The target is a PqqD family peptide modification chaperone from Actinomycetota, or possibly one domain of it: MKTADDRAVEWVDDEAVVLNPETGDLHYLNAQAAIVYALILEHGYEGGLAEARRMFGAEKGFEGQLAELLADMVERGLLVDG

The starting binder is a 120-residue nanobody: QVQLQESGGGLVQAGGSLRLSCAASGSTSSINAMGWYRQAPGKEREFVAGIFRSGFTFYADSVKGRFTISRDNDTVYLQMNSLKPEDTAVYYCAADLSRYIVSRDSFDYWGQGTQVTVSS

Residues are numbered sequentially along each chain, with no antibody scheme. All structures here are computed, and every outcome is a prediction drawn from a modeled interface, not a measurement.

The site combines strands and helices. The nanobody's CDR3 loop runs along target residues Leu26 to Asn30, making backbone hydrogen bonds, and reaches helical residues including Leu69, Met73 and Arg76. CDR2 sits by the target's Val12, Glu15, Val17 and Tyr28. The starting design is the first lead.

## Mutant 1: F56I + Y100D

This pair is predicted to destabilize the complex severely. In the current lead, Phe56 in CDR2 rests on target Val12 and Val17, while Tyr100 in CDR3 lies against target Asn30, Gln32, Glu68 and Leu69. The mutant has no reliable pose. Both rings are gone, and aspartate would likely be repelled by Glu68.

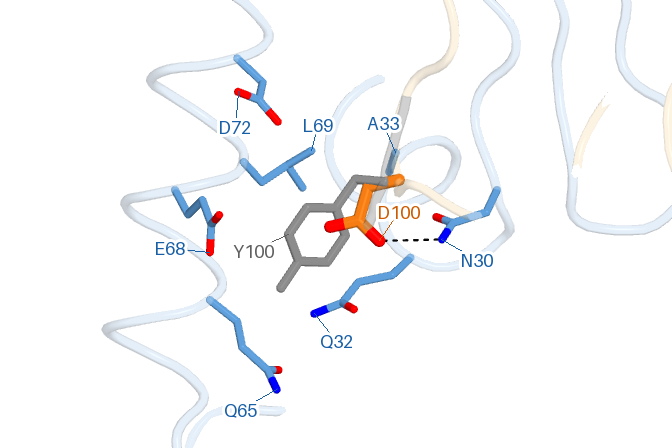
Y100D near target Asn30, Gln32, Glu68 and Leu69, with the old side chain gray, the new one orange and target residues blue. Throughout, dashed lines are the polar contacts of just the one model drawn; the discussion ignores those that don't recur across predictions.

## Mutant 2: R99H + Y100I

Predicted affinity decreases sharply. Binder Arg99 and Tyr100 both hydrogen-bond to target Asn30 through their backbones, which new side chains could in principle preserve, yet the model cannot place the mutant with confidence. Isoleucine is hydrophobic, but may be a poor substitute for a broad, flat ring.

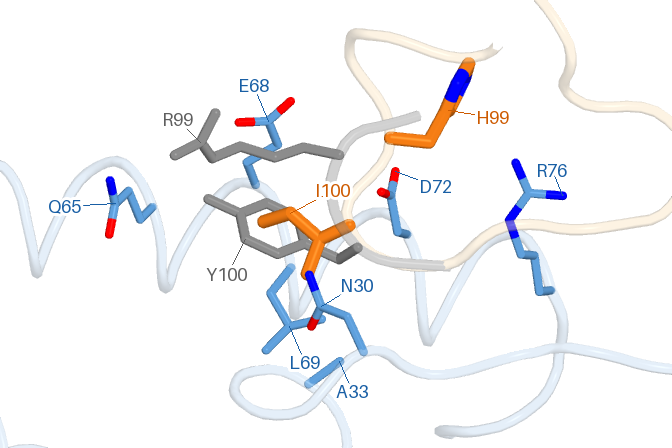
R99H + Y100I beside target Asn30, Glu68, Leu69 and Asp72.

## Mutant 3: F58Y + I101V

The mutant comes out far behind in the prediction. Binder Phe58 has no steady target contact, whereas Ile101 nestles among target Leu29, Leu69, Asp72, Met73 and Arg76. No dependable pose emerges. Valine is just one carbon shorter and may underfill that pocket, though the two changes are not separated.

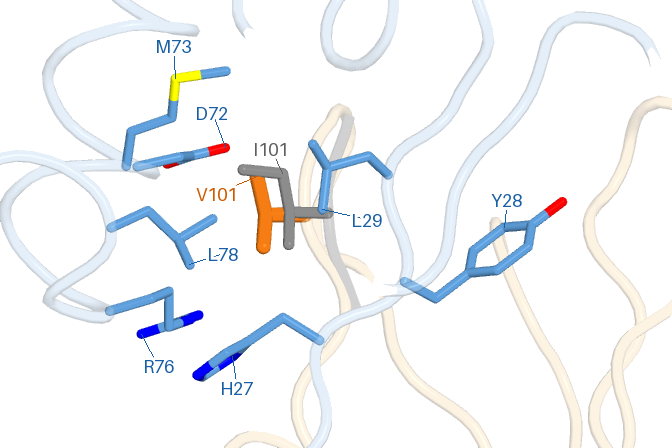
I101V among target Leu29, Asp72, Met73 and Arg76.

## Mutant 4: F52P + Y100G

These changes are predicted to bind much more weakly, and the pose becomes uncertain. They remove the CDR2 ring that leans on target Tyr28 and the CDR3 ring that covers target Glu68 and Leu69. Proline also constrains the backbone while glycine loosens it, so loop shape may suffer along with packing.

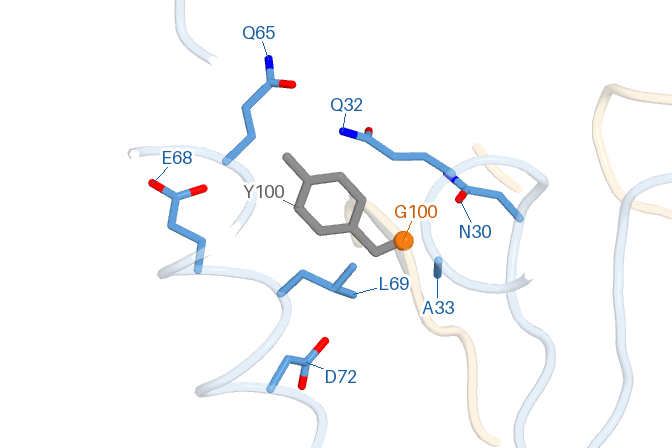
Y100G facing target Asn30, Gln32, Glu68 and Leu69.

## Mutant 5: R104V + D105S

Predicted affinity increases, and this mutant becomes the current lead. Binder Asp105 sat close to target Asp25, negative against negative. Ser105 instead hydrogen-bonds to Asp25 through both side chain and backbone. Val104 gives up arginine's bond to the target Gly24 backbone but keeps the packing and backbone pairing with Leu26. Over in CDR2, Phe56 gains contact with target Tyr28.

Replacing repulsion with hydrogen bonding is a plausible explanation, although valine may contribute too.

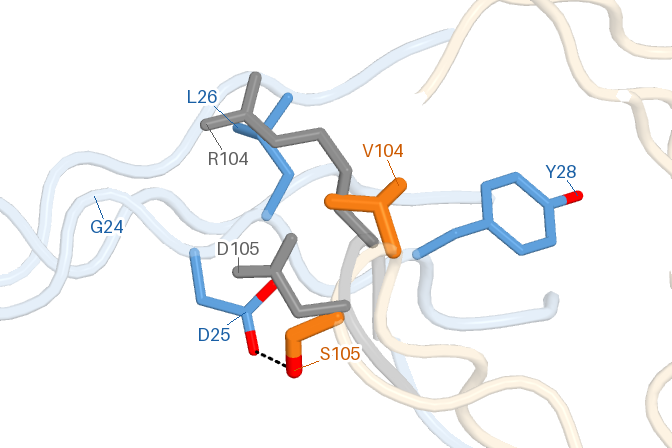
R104V + D105S alongside target Gly24, Asp25 and Leu26.

## Mutant 6: I101Q + S105H

This mutant scores far below the current lead, with no trustworthy pose. Glutamine would bring a polar amide to target Leu29, Leu69 and Met73, which suit isoleucine's hydrocarbon. Histidine, meanwhile, may be too bulky to reproduce serine's bonds to target Asp25.

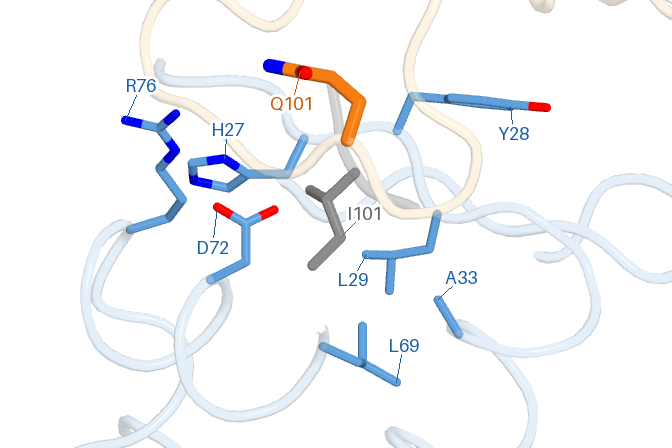
I101Q near target Leu29, Leu69, Asp72 and Arg76.

## Mutant 7: Y100R + S103N

The prediction puts this pair well behind. Arginine might seem a good partner for target Glu68, but it sacrifices Tyr100's ring against Leu69. Binder Ser103 bridges target His27 and Arg76 with hydrogen bonds, a geometry the longer asparagine may not match. With no convincing pose, the cause stays open.

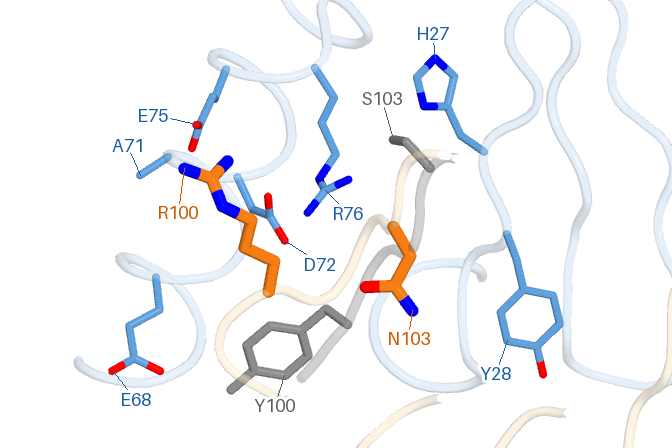
Y100R + S103N laid onto the earlier design's pose, near target His27, Glu68, Asp72 and Arg76.

## Mutant 8: I101F + V104G

A large loss of affinity is predicted, and the model settles on no clear arrangement. Phenylalanine keeps binder position 101 hydrophobic but may overfill the space by target Leu29 and Met73. Glycine removes Val104's side chain from target Leu26 and could slacken the backbone pairing there.

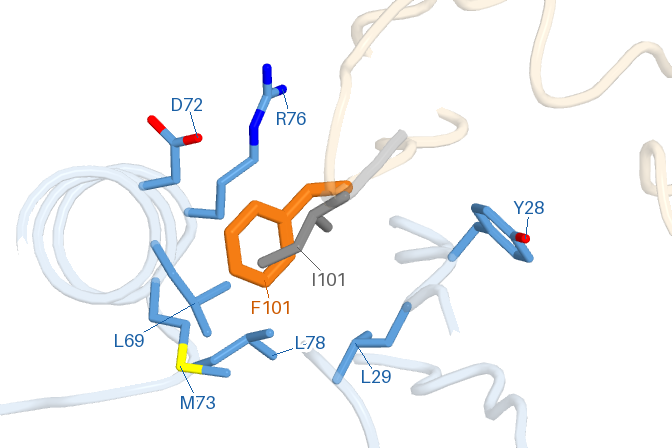
I101F among target Leu29, Leu69, Met73 and Arg76.

## Mutant 9: S54Y + V102W

Together, these changes are predicted to destabilize the complex greatly. In the current lead, Ser54 hydrogen-bonds to target Glu15 and Tyr28, and Val102 pairs its backbone with Tyr28. The mutant cannot be placed reliably. Two large rings arriving around the same target tyrosine may simply crowd it.

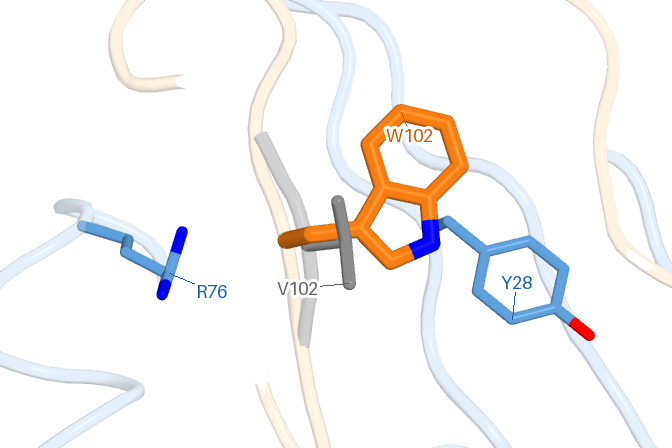
V102W next to target Tyr28 and Arg76.

## Mutant 10: S54K + F58Y

This mutant is predicted to bind much more tightly and takes over as the current lead. Lys54 trades serine's hydrogen bonds for a salt bridge with target Asp14 and packing against Val12 and Glu15. Tyr58 settles on target Leu26, where phenylalanine had no steady contact. The unchanged binder residue Arg53 joins in, lying against target Glu15, forming a salt bridge with it and making a backbone hydrogen bond to Tyr28.

The target's Asp13, Asp14 and Glu15 form an acidic run, a natural match for positive charge, though the gain belongs to both changes together. F58Y also appeared in mutant 3, which makes I101V the likelier problem there.

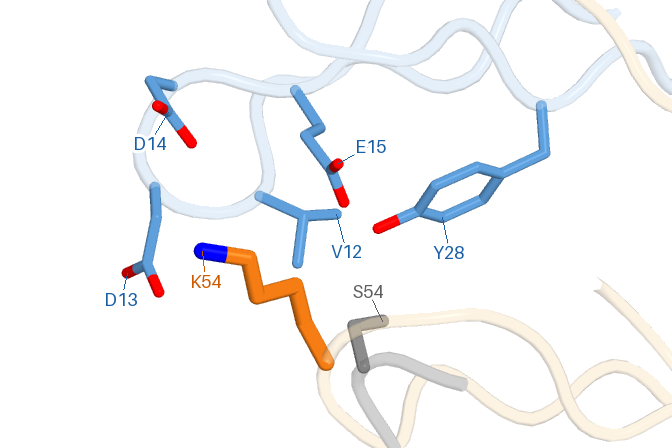
S54K near target Val12, Asp13, Asp14 and Glu15, with the old binder laid onto the new pose.

## Mutant 11: V102L + V104R

Predicted affinity falls steeply, and no firm pose remains. The two binder valines pair their backbones with target Tyr28 and Leu26. Arginine made the Leu26 pairing in the starting design, so suspicion leans toward Leu102. Valine branches close to the backbone and favors an extended strand, which leucine may support less well.

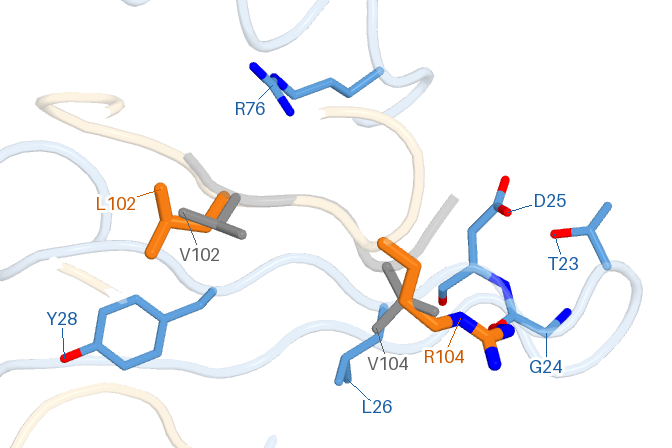
V102L + V104R along target Gly24, Asp25, Leu26 and Tyr28.

## Mutant 12: F56W + Y58I

The mutant scores well below the current lead. Phe56 touches target Val12, Val17, Leu26 and Tyr28, but the larger Trp56 keeps only the valines. Ile58 just grazes Leu26, where tyrosine packed against it. Binder Arg53 also loses its contacts with target Glu15 and its backbone bond to Tyr28. The fit of these rings appears to help position the rest of CDR2.

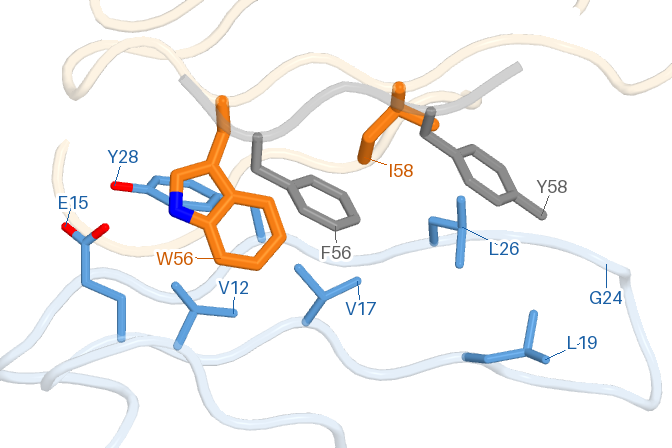
F56W + Y58I over target Val12, Val17, Leu26 and Tyr28.

## Mutant 13: I101Q + S105R

Much weaker binding is predicted, without a credible pose. Arginine could in principle pair with target Asp25, but it is far longer than the serine bonded there now. Glutamine again replaces Ile101 in its largely hydrophobic pocket. Its poor showing with two different partners points toward position 101, although both partners also displace Ser105.

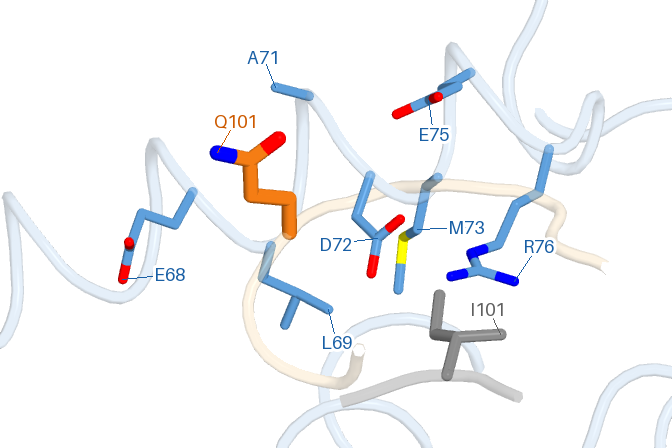
I101Q laid onto the earlier design's pose, near target Leu69, Asp72, Met73 and Arg76.

## Mutant 14: R99D + Y100F

This pair is predicted to stabilize the complex, and it becomes the current lead. Both positions keep their backbone bonds to target Asn30. Tyr100 was resting on target Glu68 and Leu69, and Phe100 extends that contact to Gln32 and Gln65. Binder Ser106 also gains a hydrogen bond to target Arg76.

Losing the hydroxyl may let the ring sit more snugly against the helices. Asp99 makes no new contact, so any benefit from the charge reversal is unexplained.

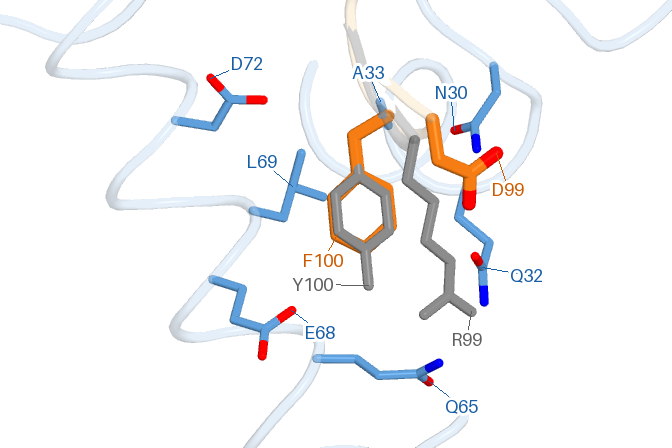
R99D + Y100F beside target Asn30, Gln32, Gln65, Glu68 and Leu69.

## Mutant 15: F52Q + Y58F

The prediction has this mutant trailing by a wide margin, with its pose unresolved. Binder Phe52 covers target Leu26 and Tyr28, a surface that polar glutamine probably suits poorly. Phe58 undoes an earlier change and may lose tyrosine's contact with Leu26, but previous leads held a pose with it, so Gln52 is the stronger suspect.

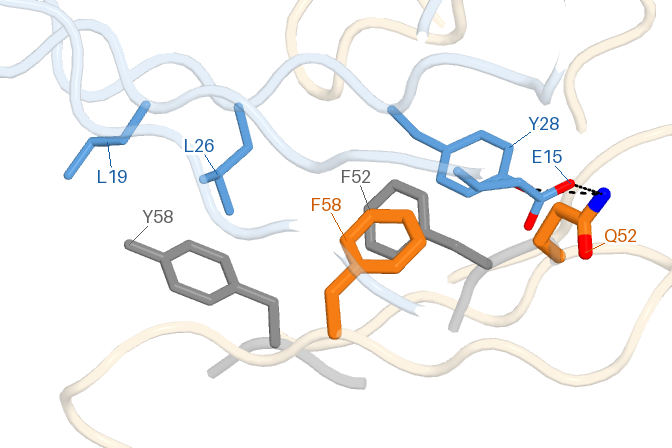
F52Q + Y58F near target Leu26 and Tyr28.

## Mutant 16: F56L + S105N

Predicted affinity decreases substantially. Leu56 retains target Val12 and Tyr28 but loses Val17 and Leu26. Asn105 still hydrogen-bonds to target Asp25, but without serine's backbone bond. Binder Phe52 slips off Leu26, and Arg53 loses its packing and salt bridge with Glu15. New contacts from binder Ile101 to target Leu78 and from Val102 to Tyr28 evidently do not compensate. As in mutant 12, replacing Phe56 coincides with losses across CDR2.

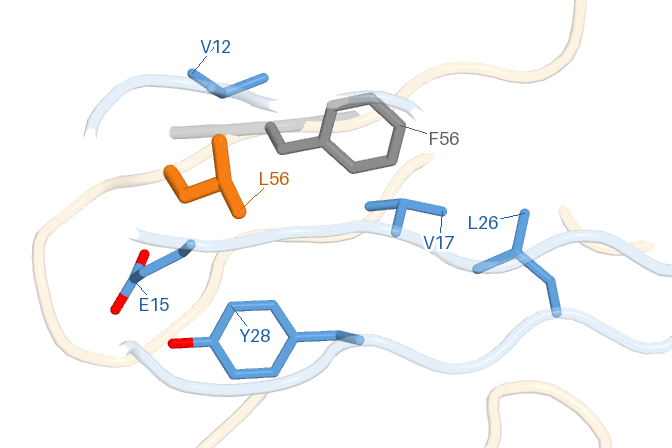
F56L among target Val12, Val17, Leu26 and Tyr28.

## Mutant 17: I101T + S105T

This mutant is predicted to bind far more weakly, and its placement is unreliable. Threonine branches like isoleucine but is shorter and polar, probably a poor match for target Leu29, Leu69 and Met73. At binder position 105 it keeps the hydroxyl but adds a methyl group that might crowd target Asp25.

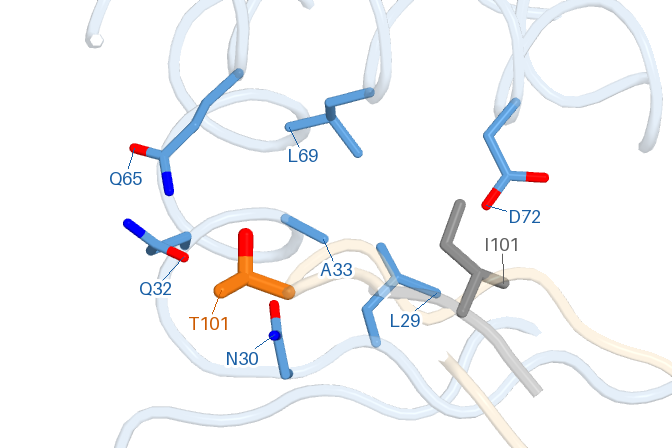
I101T laid onto the earlier design's pose, near target Leu29, Leu69 and Asp72.

## Mutant 18: F100H + S105N

The pair comes out far behind in the prediction, lacking a well-defined pose. Histidine is smaller and more polar than Phe100 and may cover target Leu69 and its neighbors less well. Asn105 replaces the serine bonded to target Asp25, but it still allowed a pose in mutant 16, which casts more suspicion on His100.

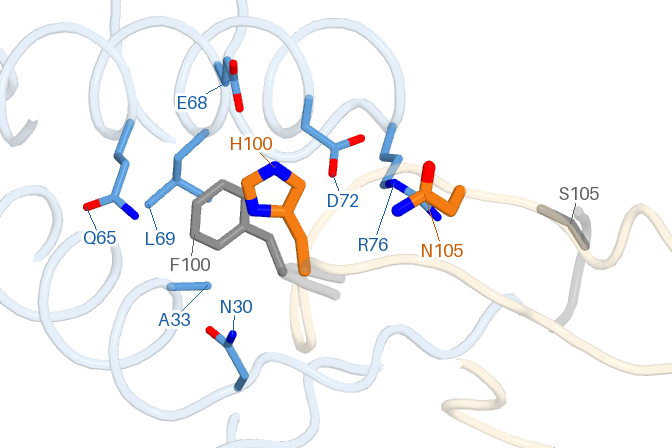
F100H + S105N laid onto the earlier design's pose, near target Asn30, Gln65, Glu68 and Leu69.

## What this target wants

The best design overall is mutant 14, which carries S54K + F58Y + R99D + Y100F + R104V + D105S. It has a confidently modeled interface and is predicted to bind much more tightly than the start: QVQLQESGGGLVQAGGSLRLSCAASGSTSSINAMGWYRQAPGKEREFVAGIFRKGFTYYADSVKGRFTISRDNDTVYLQMNSLKPEDTAVYYCAADLSDFIVSVSSFDYWGQGTQVTVSS

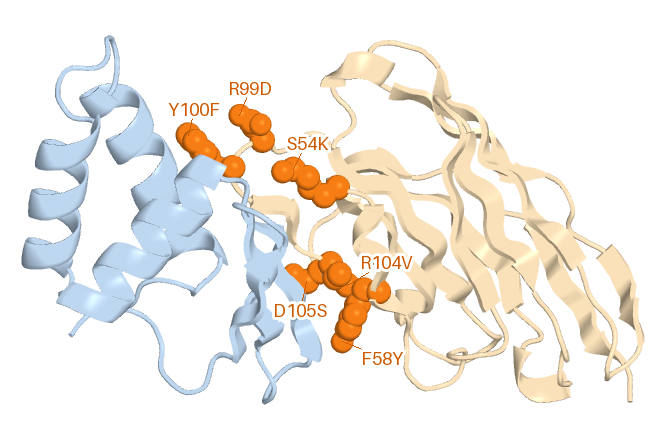
The whole final complex, with the target pale blue, the binder pale orange and side chains that differ from the start as orange spheres.

Because changes came in pairs, single-position preferences are inferences. In CDR3, the predictions favor a backbone that pairs with target Leu26, Tyr28 and Asn30, with valines at binder positions 102 and 104. Position 100 does best with a six-membered aromatic ring against the helices, phenylalanine in the best design. Position 101 favors isoleucine in the pocket by target Leu29, Leu69 and Met73; every mutant with a smaller, larger or polar residue there fares much worse. Serines suit the polar contacts, with 103 bonding to target His27, 105 to Asp25, and 98, 103 and 106 to Arg76.

In CDR2, the predictions favor Phe52, Phe56 and Tyr58 over the patch formed by target Val12, Val17, Leu26 and Tyr28. Beside them, the positive Arg53 and Lys54 form salt bridges with target Asp13, Asp14 and Glu15.

The predictions argue against negative charge facing target Asp25, extra bulk at binder positions 102 and 105, polar replacements for the hydrophobic anchors, and swapping Phe56 for a side chain of another shape, even a hydrophobic one.